Biochemist: What surface does the binder cover on this CheW-like domain-containing protein from Burkholderiaceae?

Structural biologist: Mostly strands, with neighbouring loops and a bit of helix, where hydrophobic side chains and exposed backbone lie among arginines. Every structure and outcome here is computed, not measured.

Biochemist: The target sequence is MLFLVFELDGERYALDAREIVRVLPLQPVRAFAGTPPYIAGVIDHEGAPVPVIDMAMLALGRPARMLMSTRLVLVDDNAPAASNVVSAAGESVPPRRIALLLECATRTQTLAPEAFAEAGIATPEARWLGPVARDAHGFVQWVKVGQLLDERVRALLFPDPPTWRDAASGNVSPTGRAP

The starting 68-residue minibinder is GLREKRREFLRFIVETRNTDYEPYLRYARENELDDMDEDEIFSFFIFVLNGFEDGTMTEEEIFDEYFD

The two are predicted to dock like this:
Amino acid sequence: MLFLVFELDGERYALDAREIVRVLPLQPVRAFAGTPPYIAGVIDHEGAPVPVIDMAMLALGRPARMLMSTRLVLVDDNAPAASNVVSAAGESVPPRRIALLLECATRTQTLAPEAFAEAGIATPEARWLGPVARDAHGFVQWVKVGQLLDERVRALLFPDPPTWRDAASGNVSPTGRAP
Amino acid sequence: GLREKRREFLRFIVETRNTDYEPYLRYARENELDDMDEDEIFSFFIFVLNGFEDGTMTEEEIFDEYFD
């Protein structure tokens, strides 16, 4: 499997490249009140608001540094509820997208899934810390994108699906107010 | 044209399979892919390598999926 490798204070992390939609240019992030500190805010991507997770803030309690190696990575939120949600009109709800702000995101690495072993860490605060693999340079930890947000934070960032059932397939509301 | 240059770039990525982006940045500049900044080059090579590693897509399918 292909992984994007990034580093936080010398610790290496692996992000499954199949979850990556695009790497975006670094851009100003609009603050979003009432969110945990690791939610840096929101960006506009192709007309849609996308929440930004500051991985340095999440893992280390400090803001990410804006370096030449810092990248903004758009990923699909793979939470089971998001991937299986169907509207009242029977349409598939598109995957929720989040952006990850990653320091030292400069390379990829191919690792077999079998190279990863459970780390034995399963705290509520760090469920996003997945299994660990080893290579010639030490350990690499798999980041579980679907575990980055708990359901309470997810509900805050992605309020209930739009009530577009009034504008079901082929019947779009003329108000056009929602995002 | 530009589409041909992008296809040659994809082929270079598949043939090289380098884990660092620097060779791809050098290639893009040497072959006048100036419409792709560093973030787009990084995005593209990850997408191409991921599609190639997956083994379910041809080079043509990978190209069309990215630029569609």

Each mutant is compared with the reference, the best design so far. What about changing the binder's Asn50 to Ala, Phe52 to Ile and Asp54 to Tyr?

Structural biologist: All sit in helix 3. Asn50 rests against the target's Ala17 and Arg18, Asp54 grazes Arg18, and Phe52 makes no lasting contact. Predicted affinity rises, so this becomes the reference. Tyr54 lies against Arg18 and hydrogen-bonds to the target's Leu2 backbone, plausibly outweighing Ala50's lighter contact, though no edit is isolated.

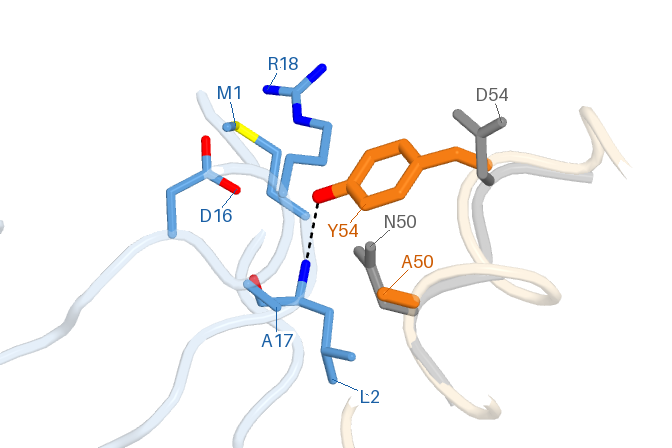
Asn50 to Ala and Asp54 to Tyr near target Leu2, Ala17 and Arg18, with old side chains gray, new ones orange and target residues blue. Only one of the repeated predictions is pictured each time, with dashes for its possible hydrogen bonds; only those that persist from model to model count as bonds in the text.

Biochemist: And Glu40 to Tyr, Ser43 to Arg and Glu53 to Asn?

Structural biologist: On the target, Glu40 pairs with Arg22, Ser43 hydrogen-bonds to Val23's backbone, and Glu53 touches Leu2. Computed binding goes down sharply, and no reliable complex emerges. Removing an acid and adding arginine near Arg22 may create repulsion.

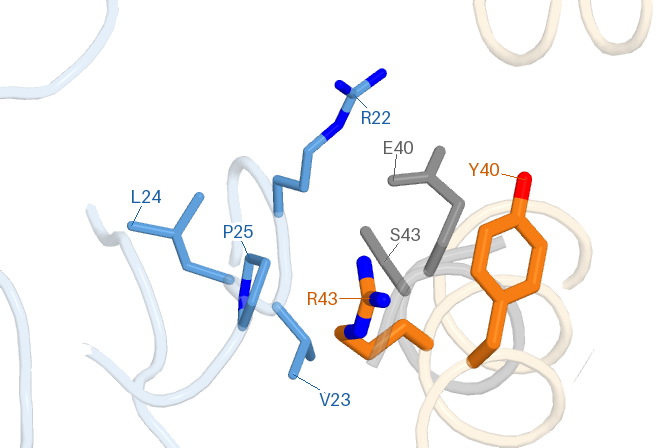
Ser43 to Arg and Glu40 to Tyr beside target Arg22 and Val23.

Biochemist: How about Asn18 to Lys, Asp39 to Leu and Phe42 to Tyr?

Structural biologist: Asn18, in a loop, brushes the target's Thr108. In helix 3, Asp39 contacts the target's Leu24 and Pro25 and pairs with Arg71, while Phe42 nestles among Leu4, Val23, Arg71, Ala105 and Thr106. Predicted affinity is lower. Leu39 cannot keep the salt bridge, Tyr42 hydrogen-bonds to Ala105's backbone but leaves Arg71, and the binder's loop loses bonds to the target's Arg107 and Thr108. Those losses probably outweigh the gains.

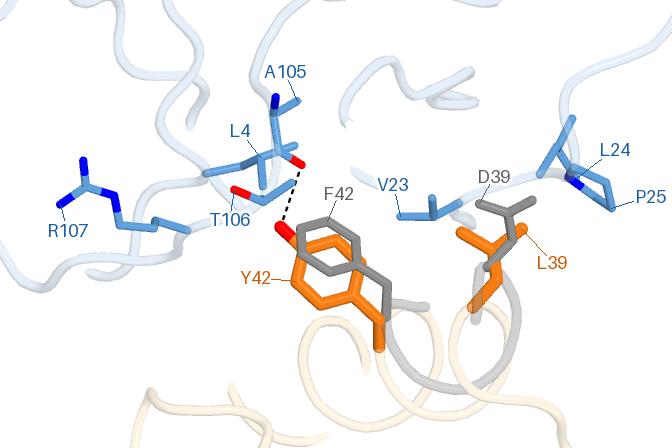
Phe42 to Tyr and Asp39 to Leu around target Val23, Pro25 and Ala105.

Biochemist: What happens with Asp20 to Gln and Ser43 to Val?

Structural biologist: The loop's Asp20 forms a salt bridge with the target's Arg107, and Ser43 bonds to the target's Val23 backbone. The modelled interaction gets much weaker, leaving the binder's placement uncertain. Glutamine lacks the charge and valine the hydroxyl, so either loss could matter.

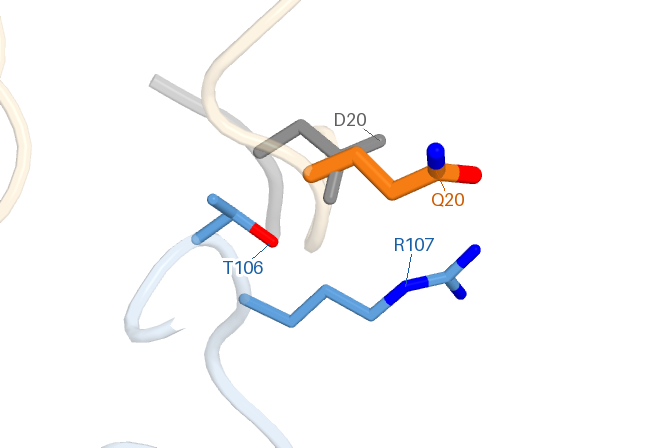
Asp20 to Gln near target Thr106 and Arg107.

Biochemist: Suppose Asp39 goes to Gly and Phe42 to Lys?

Structural biologist: Both contact the target's Arg71, and Phe42 also covers its Leu4 and Val23. This is expected to reduce affinity greatly, with no dependable binding position. Lysine would bring positive charge to a greasy patch beside an arginine, while glycine removes the countercharge and may loosen the helix.

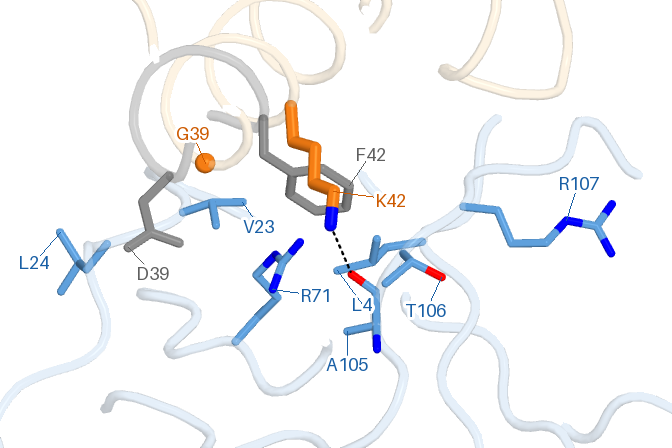
Phe42 to Lys and Asp39 to Gly near target Leu4, Val23 and Arg71.

Biochemist: What about Ile46 to Ser, Leu49 to Tyr and Tyr54 to Glu?

Structural biologist: Along helix 3, Ile46 touches the target's Leu4, Leu49 skims Leu2 and Thr108, and Tyr54 meets Leu2 and Arg18. Predicted affinity falls steeply, and the arrangement is unresolved. Serine and glutamate probably strip away hydrophobic cover, and Tyr49 might crowd the surface.

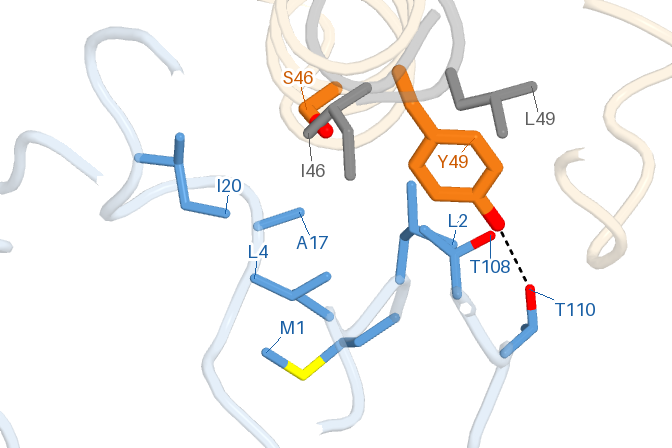
Ile46 to Ser and Leu49 to Tyr facing target Leu2, Leu4 and Thr108.

Biochemist: And Phe42 to Asn, Ile46 to Thr and Glu53 to Arg?

Structural biologist: Phe42 and Ile46 share the target's Leu4, and Glu53 lies against its Leu2. Computed binding drops a long way, without a trustworthy model of the complex. Smaller, more polar side chains would likely leave Leu4 poorly covered, though Arg53 may contribute.

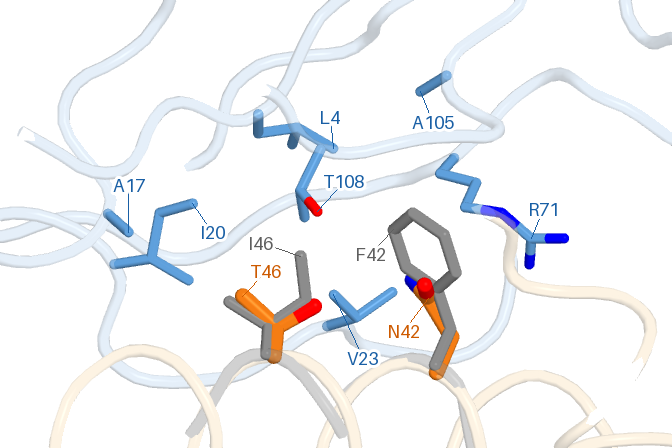
Phe42 to Asn and Ile46 to Thr, overlaid on the reference's pose, near target Leu4 and Val23.

Biochemist: What do Thr19 to Ser, Ala50 to Phe and Glu53 to Ser do?

Structural biologist: The loop's Thr19 leans on the target's Thr108 and bonds to it backbone to backbone. Ala50 lightly touches the target's Leu2 and Ala17, and Glu53 contacts Leu2. Predicted affinity is far lower, with no convincing placement. Phenylalanine may not fit at position 50, and both serines offer less surface.

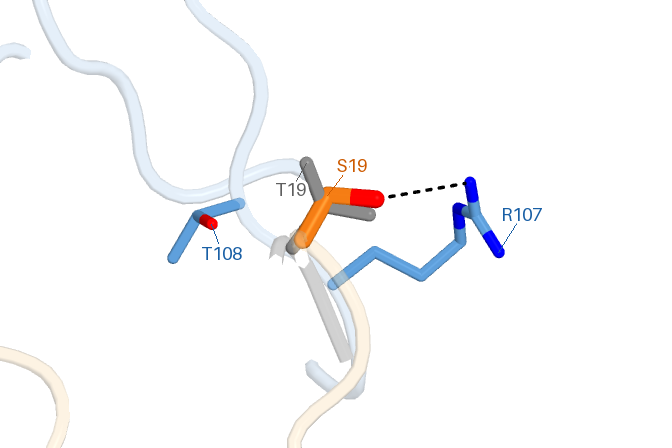
Thr19 to Ser beside target Arg107 and Thr108.

Biochemist: How do Asn18 to Asp, Phe45 to His and Tyr54 to Phe fare?

Structural biologist: Asn18 grazes the target's Thr108, Phe45 in helix 3 presses against it, and Tyr54 bonds to the target's Leu2 backbone. The modelled interaction gets weaker. Asp18 still grazes Thr108, but His45 hardly reaches it, and Phe54 keeps the target's Arg18 contact without the hydrogen bond. Either loss could explain it.

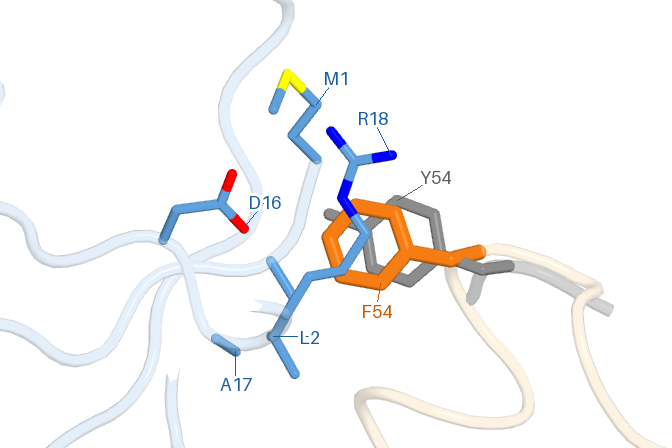
Tyr54 to Phe near target Leu2 and Arg18.

Biochemist: And Phe42 to Met with Phe45 to His?

Structural biologist: Phe42 fills the patch around the target's Val23, and Phe45 covers its Thr108. Computed binding goes down. Met42 keeps most neighbours but loses Ala105, and His45 again makes only glancing contact. The binder's Glu38 gains a salt bridge to the target's Arg71, apparently too little to offset poorer packing.

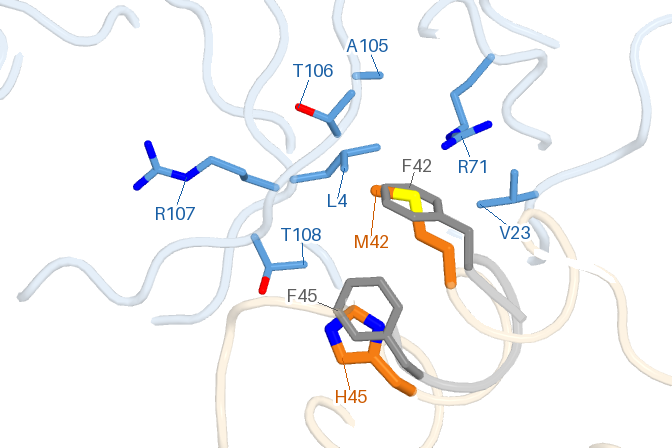
Phe42 to Met and Phe45 to His by target Val23, Ala105 and Thr108.

Biochemist: What about Phe45 to Tyr and Phe47 to Ser?

Structural biologist: Phe45 sits against the target's Thr108, while Phe47, in the same helix, has no persistent target contact. The pair is expected to enhance affinity and is carried forward. Tyr45 keeps the packing and hydrogen-bonds to Thr108, the likeliest explanation, although Ser47 could act indirectly. Leu49 and Tyr54 also gain contacts, while some bonds go, including Asp20's salt bridge.

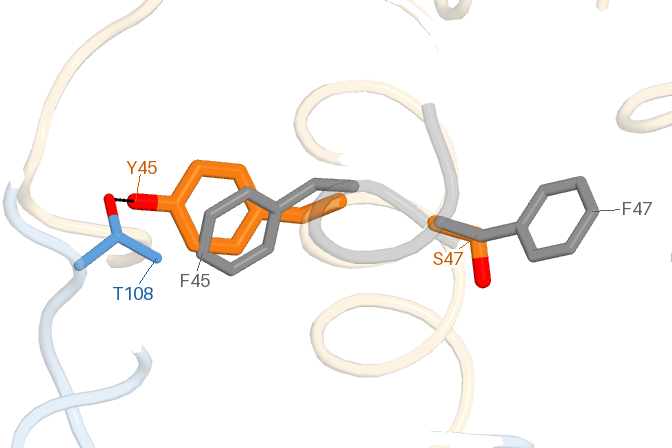
Phe45 to Tyr and Phe47 to Ser, with target Thr108.

Biochemist: What if we take Asp39 to Arg, Glu53 to Lys and Tyr66 to Trp?

Structural biologist: Asp39 pairs with the target's Arg71, Glu53 now touches Met1 and Leu2 and bonds to Met1's backbone, and Tyr66 in helix 4 lies on the target's Arg22. Predicted affinity falls heavily, and no credible pose remains. Reversing two charges probably suits this arginine-rich surface poorly, and tryptophan's effect cannot be separated.

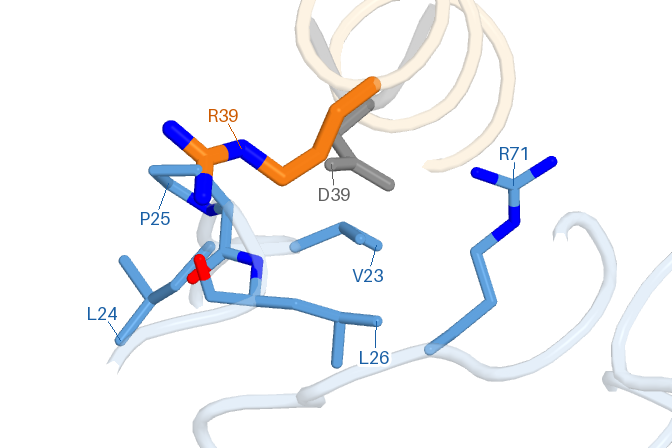
Asp39 to Arg, overlaid on the reference's pose, near target Pro25 and Arg71.

Biochemist: And Thr19 to Gly, Phe42 to Leu and Ser43 to Gln?

Structural biologist: Thr19 holds the target's Thr108, Phe42 spans its Leu4, Val23, Arg71 and Thr106, and Ser43 bonds to Val23. Predicted affinity is lower. Gly19 and Gln43 preserve the hydrogen bonds to the target's backbone, but Gly19 loses its packing and Leu42 no longer reaches Leu4 or Thr106. Thinner packing seems the likely cause.

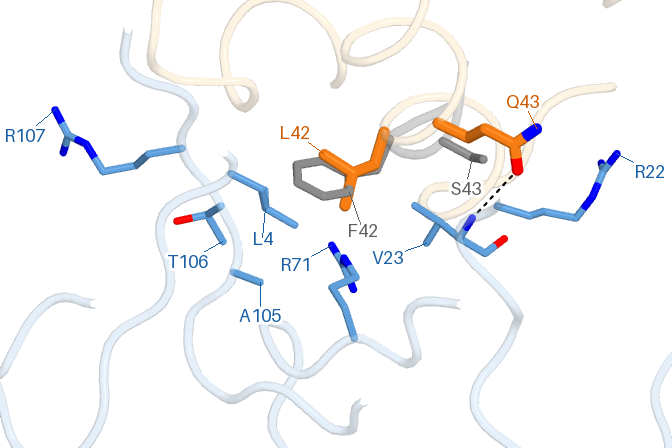
Phe42 to Leu and Ser43 to Gln near target Leu4, Arg22, Val23 and Thr106.

Biochemist: How about Thr19 to Asp and Glu65 to Arg?

Structural biologist: Thr19 bonds to and rests on the target's Thr108, and Glu65 in helix 4 pairs with its Arg22. Computed binding is essentially unchanged, so the reference stays. Asp19 keeps the Thr108 contacts. Arg65 bonds to the target's Val21 backbone but puts like charge near Arg22, and Asp20 regains its salt bridge. Gains and losses may cancel.

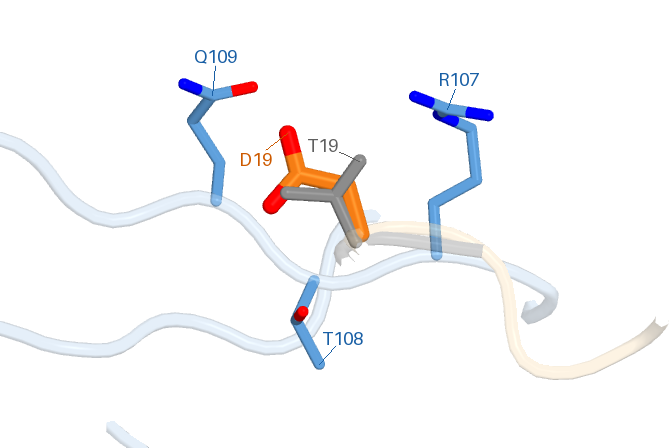
Thr19 to Asp beside target Arg107 and Thr108.

Biochemist: And Tyr21 to Phe, Glu65 to Arg and Asp68 to Asn?

Structural biologist: Tyr21, in helix 2, hydrogen-bonds to the target's Arg71 and touches Thr106. Glu65 pairs with the target's Arg22, and the terminal Asp68 has no stable contact. The modelled interaction gets stronger, making this the reference. Phe21 bonds backbone to backbone with Thr106, Arg65 behaves as before, and the binder's Asp20 and Glu38 gain salt bridges to Arg107 and Arg71. Losing the hydroxyl may free Arg71 for Glu38, but no edit is isolated.

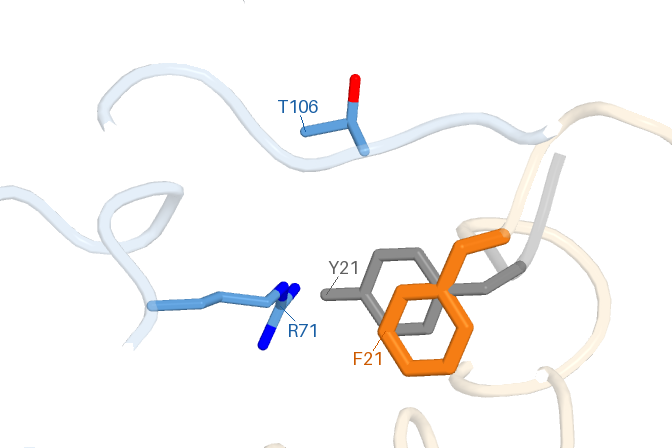
Tyr21 to Phe near target Arg71 and Thr106.

Biochemist: Which design is best overall?

Structural biologist: That last mutant, with a confidently modelled interface and much higher predicted affinity than the start. It carries Phe21, Tyr45, Ser47, Ala50, Ile52, Tyr54, Arg65 and Asn68.

Its sequence is GLREKRREFLRFIVETRNTDFEPYLRYARENELDDMDEDEIFSFYISVLAGIEYGTMTEEEIFDRYFN

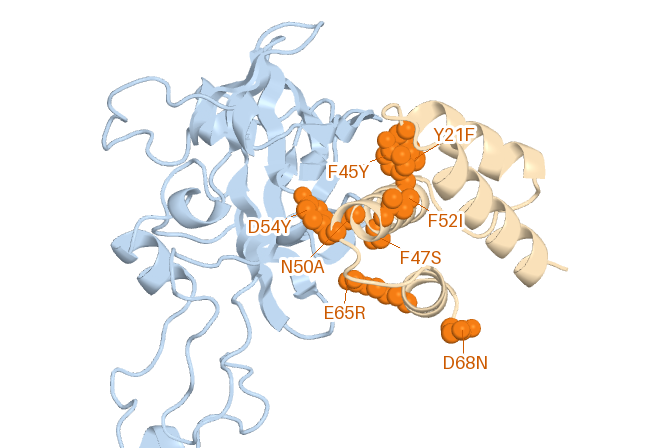
The whole final complex, with target pale blue, binder pale orange and side chains that differ from the start as orange spheres.

Biochemist: So what does this target want from a binder?

Structural biologist: The predictions favor phenylalanine at binder position 42, over the target's Leu4 and Val23, with hydrophobic residues at 46 and 49. They favor tyrosines at 45 and 54, which combine packing with hydrogen bonds to the target's Thr108 and Leu2. Acids at binder positions 20, 38 and 39 meet the target's Arg107 and Arg71, Ser43 and Glu53 bond to its exposed backbone, and positions 19 and 21 pair with the backbone of its Thr108 and Thr106.

Because edits come in groups, the cautions are inferences: avoid replacing Phe42, putting histidine at 45, making 46 polar, crowding 50, or adding positive charge at 39, 43 or 53. Position 65 tolerates arginine in the models, even beside the target's Arg22.